# Mutations in a minibinder modelled against acyl carrier protein

The target is acyl carrier protein from Chloroflexota.

Target sequence: MNGASILETTDTQITDKVRDVLAATFNVDASEVSPELEFGDLPQWDSMGHMDVMMALEESFGFEINAETISDLTSIALIVEHVNRKK

Starting binder sequence: QNKINSIKDAIEKLIDILEKFGFQDPDVYARLQVLLQQVEAAEEEEEEEEEEEREIIEILFNIIFSIMQKGKGNKALSQALLQLLKMLRRLRRQ

This is the structural model for those sequences.
């Protein structure tokens, strides 16, 4: 019995979409944006790059950017979790 | 032209915010003092140096972002800092 579920498949699809948004924002290939990527792992994902990412995610996924999301969403995993909560 | 004045305004606003919320981190204040010296040096120059202004904006942005991370959970502080971050991002793009 594998651990795969519809939720895990949905997370993979959302993860890939988040990776594409970051790759487009940083103007890099998606292969440079691993699913485990965190703030600071790429030179493009510094404090200003983080603001660019948050704005791109708001446009792509329709969630609101505020002080909490900017402070909290510092990895792809955390972004994916947040997107899942917003449906 | 007016970027140095906008940077100085942002620093003054940051200091006011830190005082209002009682934020007391000696490393942050030390970094701000060094940055203010850098801003004063840039202000004394007759010709604006775009690279120097960009560097100052980036340093200030990093300081503000680090404060936001340290003050996580204080919504009013974080919201005030967010407005400064948005202003600095726009200023860098000019």
């Amino acid at each position: 019995m594998n651990g795969a579920s519809i939720l895990e498949t949905t997370d993979t699809q959302i993860t890939d979409k988040v990776r594409d948004v970051l790759a487009a924002t940083f103007n890099v290939d998606a292969s440079e944006v691993s699913p485990e990527l965190e703030f600071g792992d790429l030179p493009q994902w510094d404090s200003m790059g983080h603001m660019d990412v948050m704005m791109a995610l708001e446009e792509s996924f329709g969630f609101e950017i505020n002080a909490e999301t900017i402070s909290d969403l510092t990895s792809i995993a955390l972004i994916v979790e947040h997107v899942n909560r917003k449906k | 032209q007016n970027k140095i004045n906008s940077i100085k305004d942002a620093i003054e606003k940051l200091i006011d915010i830190l005082e209002k919320f009682g934020f007391q981190d000696p490393d942050v204040y030390a970094r701000l003092q060094v940055l203010l010296q850098q801003v004063e040096a840039a202000e004394e120059e007759e010709e604006e140096e775009e690279e120097e202004e960009r560097e100052i904006i980036e340093i200030l942005f990093n300081i503000i972002f680090s404060i936001m991370q340290k003050g996580k959970g204080n919504k009013a502080l974080s919201q005030a800092l967010l407005q400064l971050l948005k202003m600095l991002r726009r200023l860098r793009r000019q």

All structures and binding effects described here are computed, and none has been measured.

## 1. K86L

With K86L in the binder's fourth helix, predicted affinity rises relative to the starting design. The starting binder cannot be placed reliably on the target, so K86 has no contacts to compare. In the variant, L86 rests against target M51. Methionine offers a flexible, nonpolar surface, which probably suits a leucine better than a side chain ending in a charged amine. K86L is carried forward, and this variant becomes the baseline.

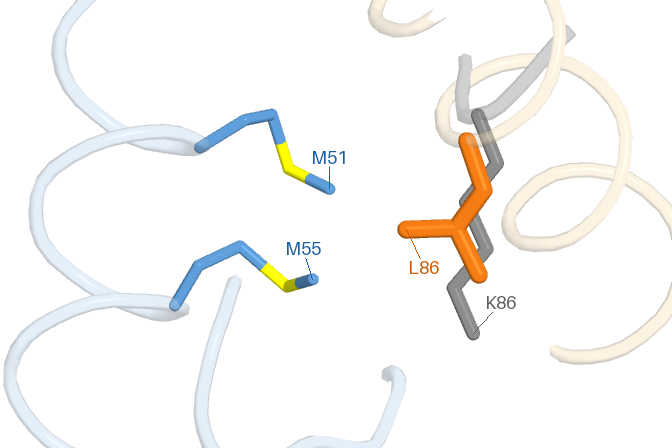
K86L is shown with target M51 and M55, with the old side chain in gray, the new one in orange and target residues in blue, as in all the close-ups. The close-ups each come from a single predicted structure, whose polar contacts are dashed; some don't hold up in repeat predictions, and the text doesn't count them.

## 2. E58M/N62W

The pair E58M/N62W, both in the third helix, makes predicted affinity fall sharply. In the baseline, binder E58 only grazes target M48, while binder N62 forms a hydrogen bond with target S47. The variant has no dependable docked arrangement, so its new contacts are unknown. Tryptophan is much bulkier than asparagine and lacks its hydrogen-bond-accepting oxygen, which may make it a poor partner for the serine. The effect of M58 cannot be separated from this, and neither mutation is kept.

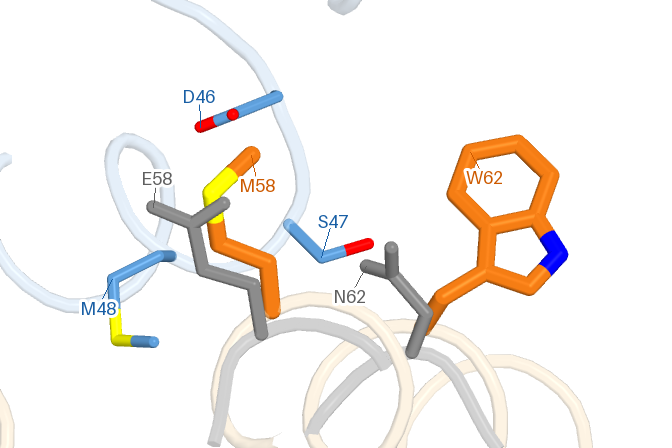
E58M and N62W are shown near target D46, S47 and M48, with the variant superimposed on the baseline's pose.

## 3. F61I

Predicted affinity falls steeply with F61I. The baseline's F61, in the third helix, lies against target S47, M48 and M51, and with isoleucine in its place the binder's position becomes uncertain. Both side chains are hydrophobic, so the likely difference is one of shape. A broad, flat ring can span the methionines, whereas a shorter side chain that branches close to the backbone may leave a gap. The baseline retains F61.

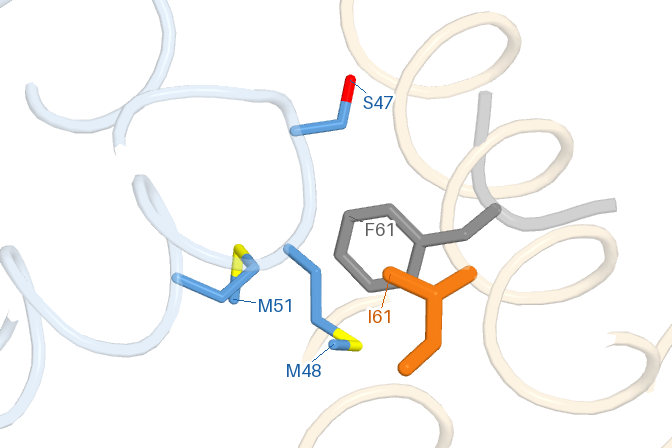
F61I is shown beside target S47, M48 and M51.

## 4. S78F/R92D

For S78F/R92D, which alters both ends of the fourth helix, predicted affinity falls. Binder S78 previously makes only marginal contact with target A67, and binder R92 lies along target M48. No trustworthy pose emerges for the variant. Phenylalanine may be too large for the space beside A67. Aspartate, for its part, lacks the long aliphatic stem with which arginine can cover a methionine, and it adds negative charge near an acidic target. Either could be responsible, and both are discarded.

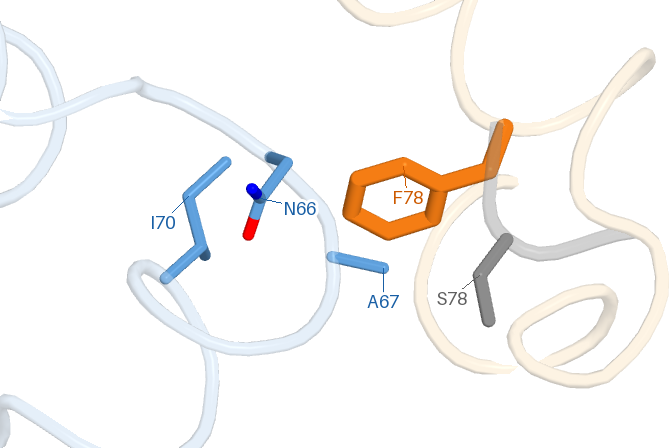
S78F is shown near target N66, A67 and I70.

## 5. F65L/R89K

Combining F65L and R89K produces a large fall in predicted affinity. Binder F65, in the third helix, nestles against target F39, S47 and H50. Binder R89, in the fourth, forms a salt bridge with target D52 and leans on M55. The variant cannot be docked with any certainty.

Both mutations look conservative, yet leucine gives up a ring suited to the aromatic F39 and H50, and lysine keeps the charge while losing arginine's flat guanidinium group. This variant does not show which loss matters more. The baseline is unchanged.

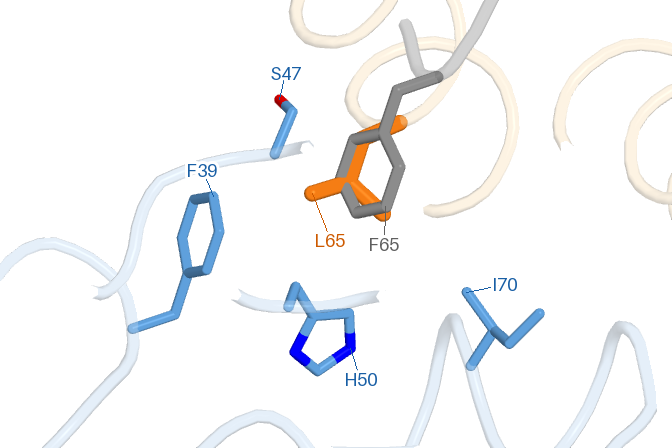
F65L is shown with target F39, S47, H50 and I70.

## 6. L82V/Q83R

Predicted affinity falls when L82V and Q83R are introduced together in the fourth helix. In the baseline, binder L82 sits against target N66 and I70, whereas binder Q83 has no persistent partner on the target. The variant's placement is too uncertain to assign contacts. Valine is shorter than leucine and less favorable in a helix, making position 82 the more obvious suspect, although an effect of the added arginine cannot be excluded. Neither is carried forward.

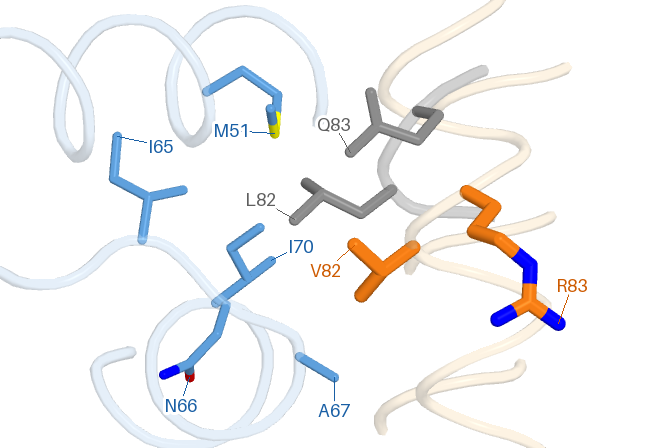
L82V and Q83R are shown near target M51, I65, N66, A67 and I70.

## 7. N62K/L82M

The variant N62K/L82M shows a fall in predicted affinity. It replaces both the binder's hydrogen-bond partner for target S47 and the leucine that meets target N66 and I70, and the model no longer settles on a pose. Lysine is long and can only donate hydrogen bonds through its side chain, so it may be unable to engage S47 as asparagine does. Methionine stays nonpolar but is more flexible than leucine and may fit less snugly. The two effects are not resolved, and the baseline stands.

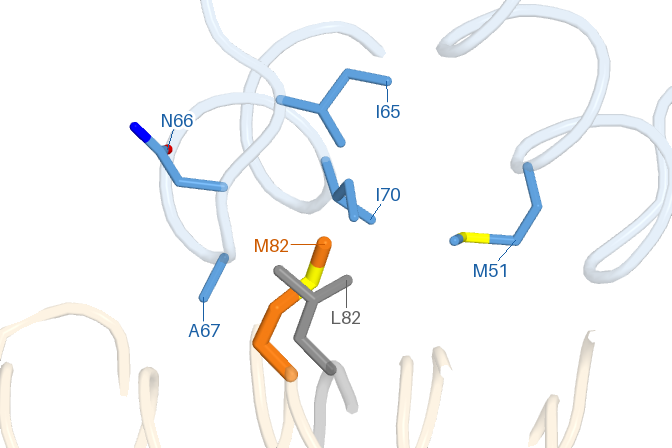
L82M is shown with target M51, I65, N66, A67 and I70.

## 8. L85K

With L85K, predicted affinity falls markedly. Binder L85, in the fourth helix, has no consistent contact with the target in this baseline, and the variant lacks a reliable pose, so the contacts do not explain the result. One possibility is that lysine puts a charge in a sheltered, nonpolar spot next to binder L86, disturbing either the helical bundle or the surface it presents. L85 stays.

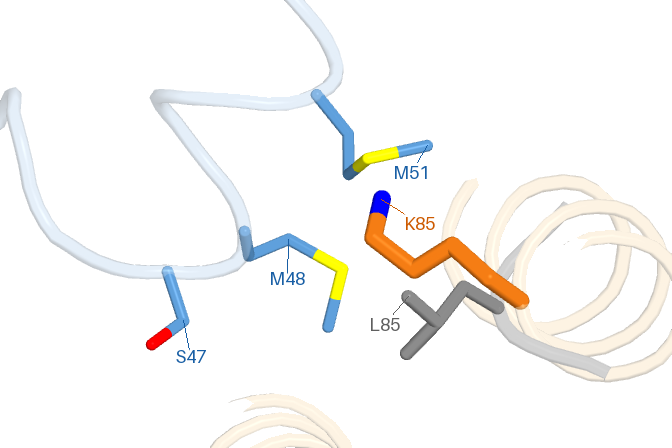
L85K is shown near target S47, M48 and M51, with the variant overlaid on the baseline's pose.

## 9. E58Y/R89H

Predicted affinity rises with E58Y/R89H. Where binder E58 only brushes target M48, Y58 makes a full contact with it. Binder H89 preserves the arginine's contact with target M55 but gives up the salt bridge to D52. Elsewhere, binder M68 comes to touch target A67, and binder F61 loses its contact with target S47.

An aromatic ring is plausibly a better neighbor for methionine than a carboxylate is, though neither mutation is tested alone. The salt bridge from position 89 is evidently dispensable in this combination. Both mutations join K86L in the new baseline.

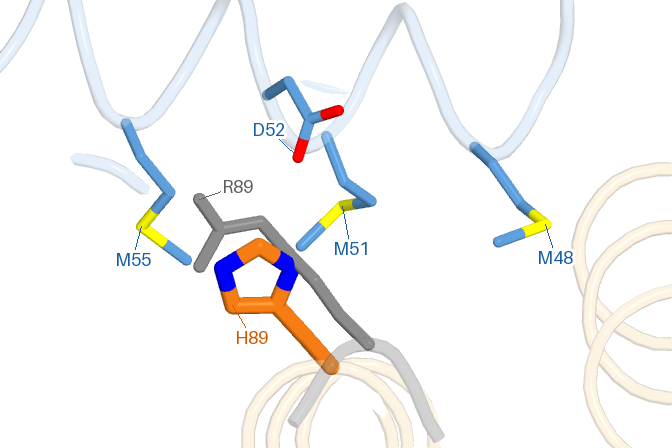
R89H is shown with target M48, M51, D52 and M55.

## 10. F65W/R92M

On introducing F65W/R92M, predicted affinity rises substantially. Binder W65 keeps the phenylalanine's contacts with target F39, S47 and H50 and also reaches I70. Binder M92 remains against target M48 but lacks the salt bridge that R92 makes with target D52 in this baseline. Around them, binder Y58 gains a hydrogen bond to target D46, F61 again meets target S47, and L86 again meets target M51. Binder M68 draws away from target A67.

The larger indole probably fills its hydrophobic site more completely, while methionine offers M48 an uncharged partner. The gain belongs to the pair, and both mutations enter the baseline.

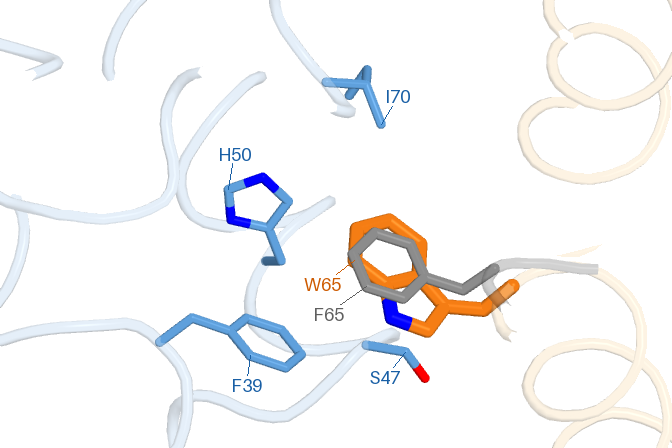
F65W is shown among target F39, S47, H50 and I70.

## 11. N62D

Predicted affinity rises with N62D, in the third helix. Binder D62 hydrogen-bonds to target S47, as the asparagine does. In addition, binder W65 now touches target T74, and binder K72, in a loop, forms a salt bridge with target D72.

Aspartate is almost the same size as asparagine, and its charged carboxylate is a stronger hydrogen-bond acceptor. A firmer bond to the serine may seat the helix better and so allow the additional contacts. The mutation is adopted into the baseline.

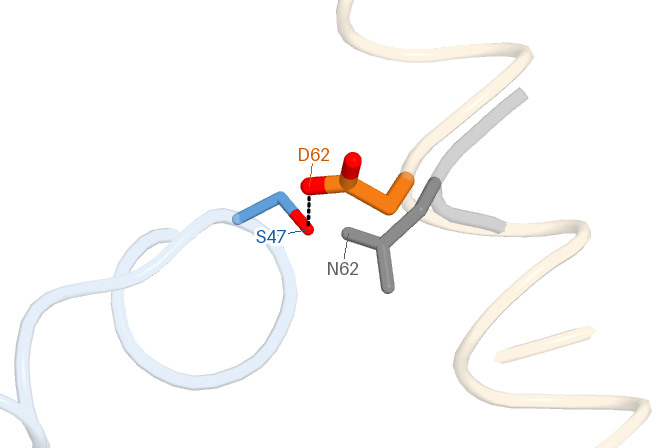
N62D is shown next to target S47.

## 12. L82V

When L82V is made on its own, predicted affinity falls. Binder L82 now lies against target N66 and A67, whereas V82 touches A67 and I70. The effect spreads, with binder W65 losing target T74 and binder L86 losing target M51. Valine thus still reaches the target, but its shorter, β-branched shape appears to change how the neighboring side chains sit. This agrees with variant 6, which also carries L82V. Leucine is retained.

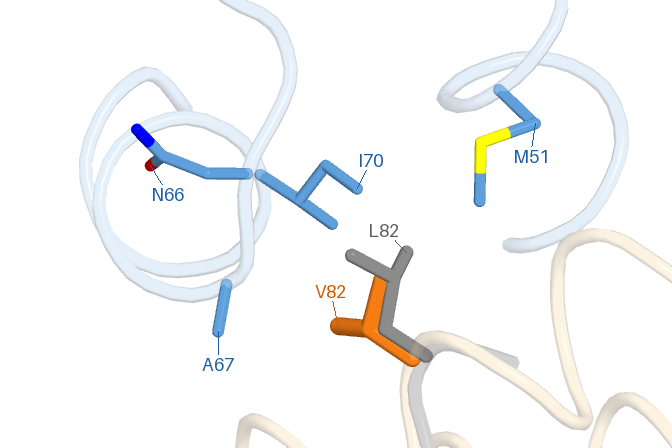
L82V is shown with target M51, N66, A67 and I70.

## 13. I57M

I57M, in the third helix, brings a fall in predicted affinity. Neither isoleucine nor methionine at this position touches the target consistently, although the contact between binder L86 and target M51 disappears. Any effect is therefore likely to be indirect, perhaps through the packing of the binder's own helices. The mutation is not kept.

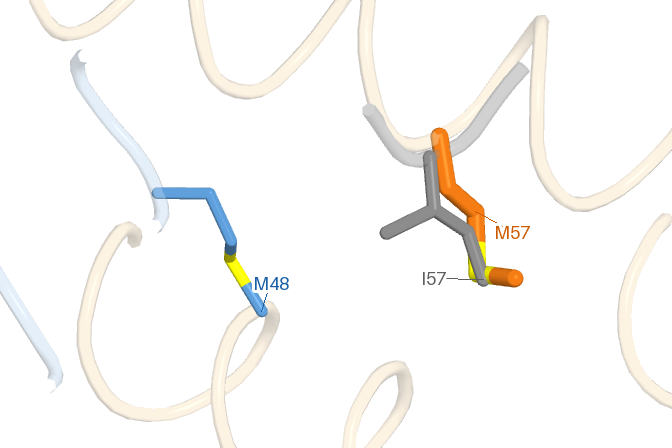
I57M is shown near target M48.

## 14. I57V

Predicted affinity also falls with I57V. Like the isoleucine, binder V57 makes no lasting contact with the target, and the rest of the interface is unchanged, so the contacts offer no explanation. Since both a smaller and a more flexible side chain fare worse, the exact shape of I57 may help support the binding face. The baseline keeps I57.

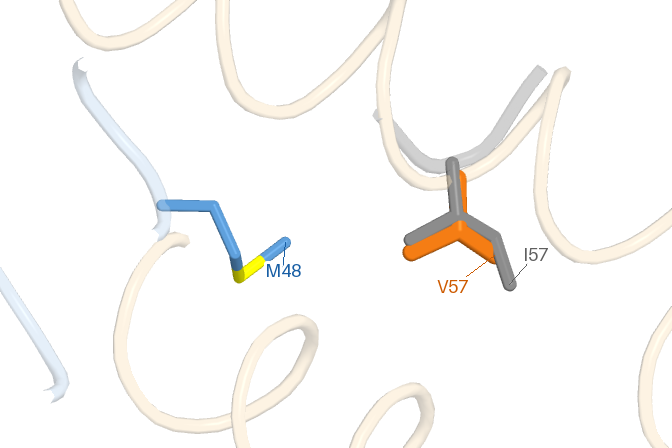
I57V is shown in the vicinity of target M48.

## 15. W65L

With W65L, predicted affinity falls a long way. Binder W65 lies against target F39, S47, H50, I70 and T74, whereas L65 manages only a glancing contact with I70. Binder K72 also loses its hydrogen bond to the backbone of target S71, L82 loses target A67, and L86 loses target M51. A new contact between binder M68 and target A67 does not compensate.

This single mutation indicates that position 65 is an anchor, with a site too broad for leucine to fill. It also makes F65L a plausible contributor to the fall in variant 5. W65 remains in the baseline.

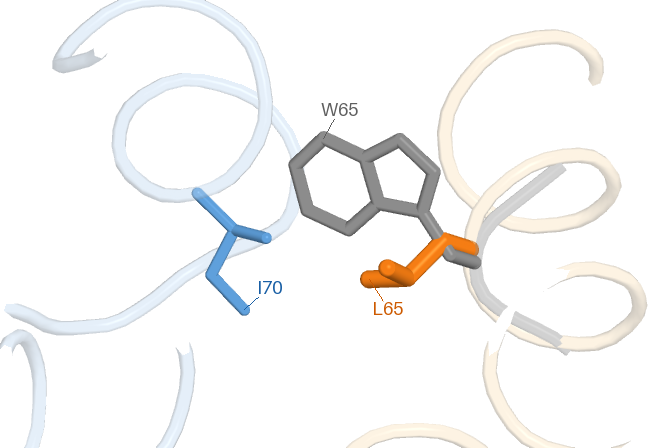
W65L is shown with target I70, with the baseline binder superimposed on the variant's pose.

## 16. L82V/M92K

A large fall in predicted affinity follows L82V/M92K. Binder V82 again trades target N66 for I70 while staying against A67. Binder K92 keeps the contact with target M48 and adds a salt bridge to D52. However, binder D62 loses its hydrogen bond to target S47, and binder K72 loses both its packing against target S71 and its bond to that residue's backbone.

The fall is greater than with L82V alone, suggesting that lysine adds a cost despite its salt bridge. Neither mutation is retained.

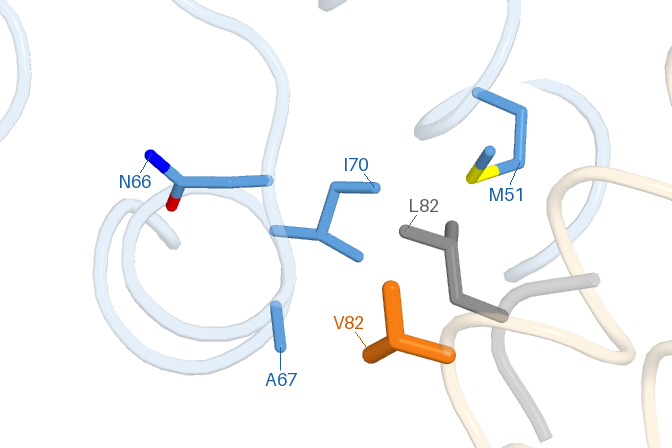
L82V is shown beside target M51, N66, A67 and I70.

## 17. K8R/M92K

With K8R/M92K, predicted affinity falls. Binder position 8, in the first helix, has no regular contact with the target as either lysine or arginine. Binder K92 once more touches target M48 and pairs with D52, and once more the hydrogen bond between binder D62 and target S47 is lost.

That shared loss points to M92K, although the mutation is never made alone. An exposed salt bridge may repay little of the cost of stripping water from its charges, and forming it may shift the binder slightly. The baseline is unchanged.

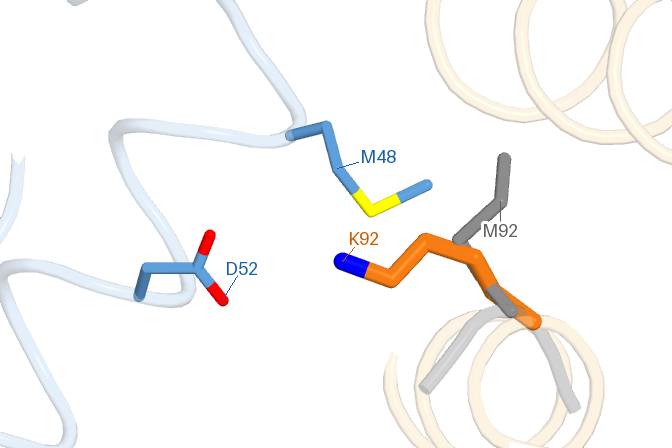
M92K is shown with target M48 and D52.

## The best design and what the predictions favor

The best design overall is variant 11, which carries E58Y/N62D/F65W/K86L/R89H/R92M. Its predicted affinity is far above that of the starting design, and its interface is modelled with confidence.

Final binder sequence: QNKINSIKDAIEKLIDILEKFGFQDPDVYARLQVLLQQVEAAEEEEEEEEEEEREIIYILFDIIWSIMQKGKGNKALSQALLQLLLMLHRLMRQ

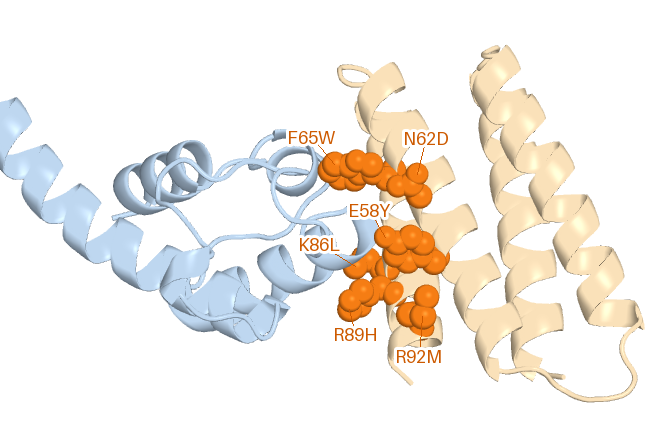
The whole final complex is shown with the target in pale blue, the binder in pale orange and the side chains that differ from the start as orange spheres.

The predictions favor a largely hydrophobic face built from the binder's third and fourth helices. Position 65 calls for a large aromatic side chain, with tryptophan spanning target F39, S47, H50, I70 and T74. Phenylalanine at 61 covers target S47, M48 and M51. Binder Y58, L85, L86, H89 and M92 complete the cover over the target's exposed M48, M51 and M55, while leucine is preferred at 82, beside target N66 and A67.

Polar contacts frame this face. Position 62 favors a short hydrogen-bond acceptor for target S47, with aspartate ahead of asparagine. In the final model, binder Y58 bonds to target D46, binder H89 and R93 engage target D52, and binder K72 meets target S71 and D72, although positions 72 and 93 are never varied.

The predictions argue against smaller aliphatic side chains at 61, 65 and 82, against lysine at 85 and 86, and against replacing I57 with methionine or valine. Variants with a long or bulky residue at 62 also fare poorly, though each carries a second mutation. Finally, they favor the designs with nonpolar methionine at 92 over those in which that position forms a salt bridge with target D52.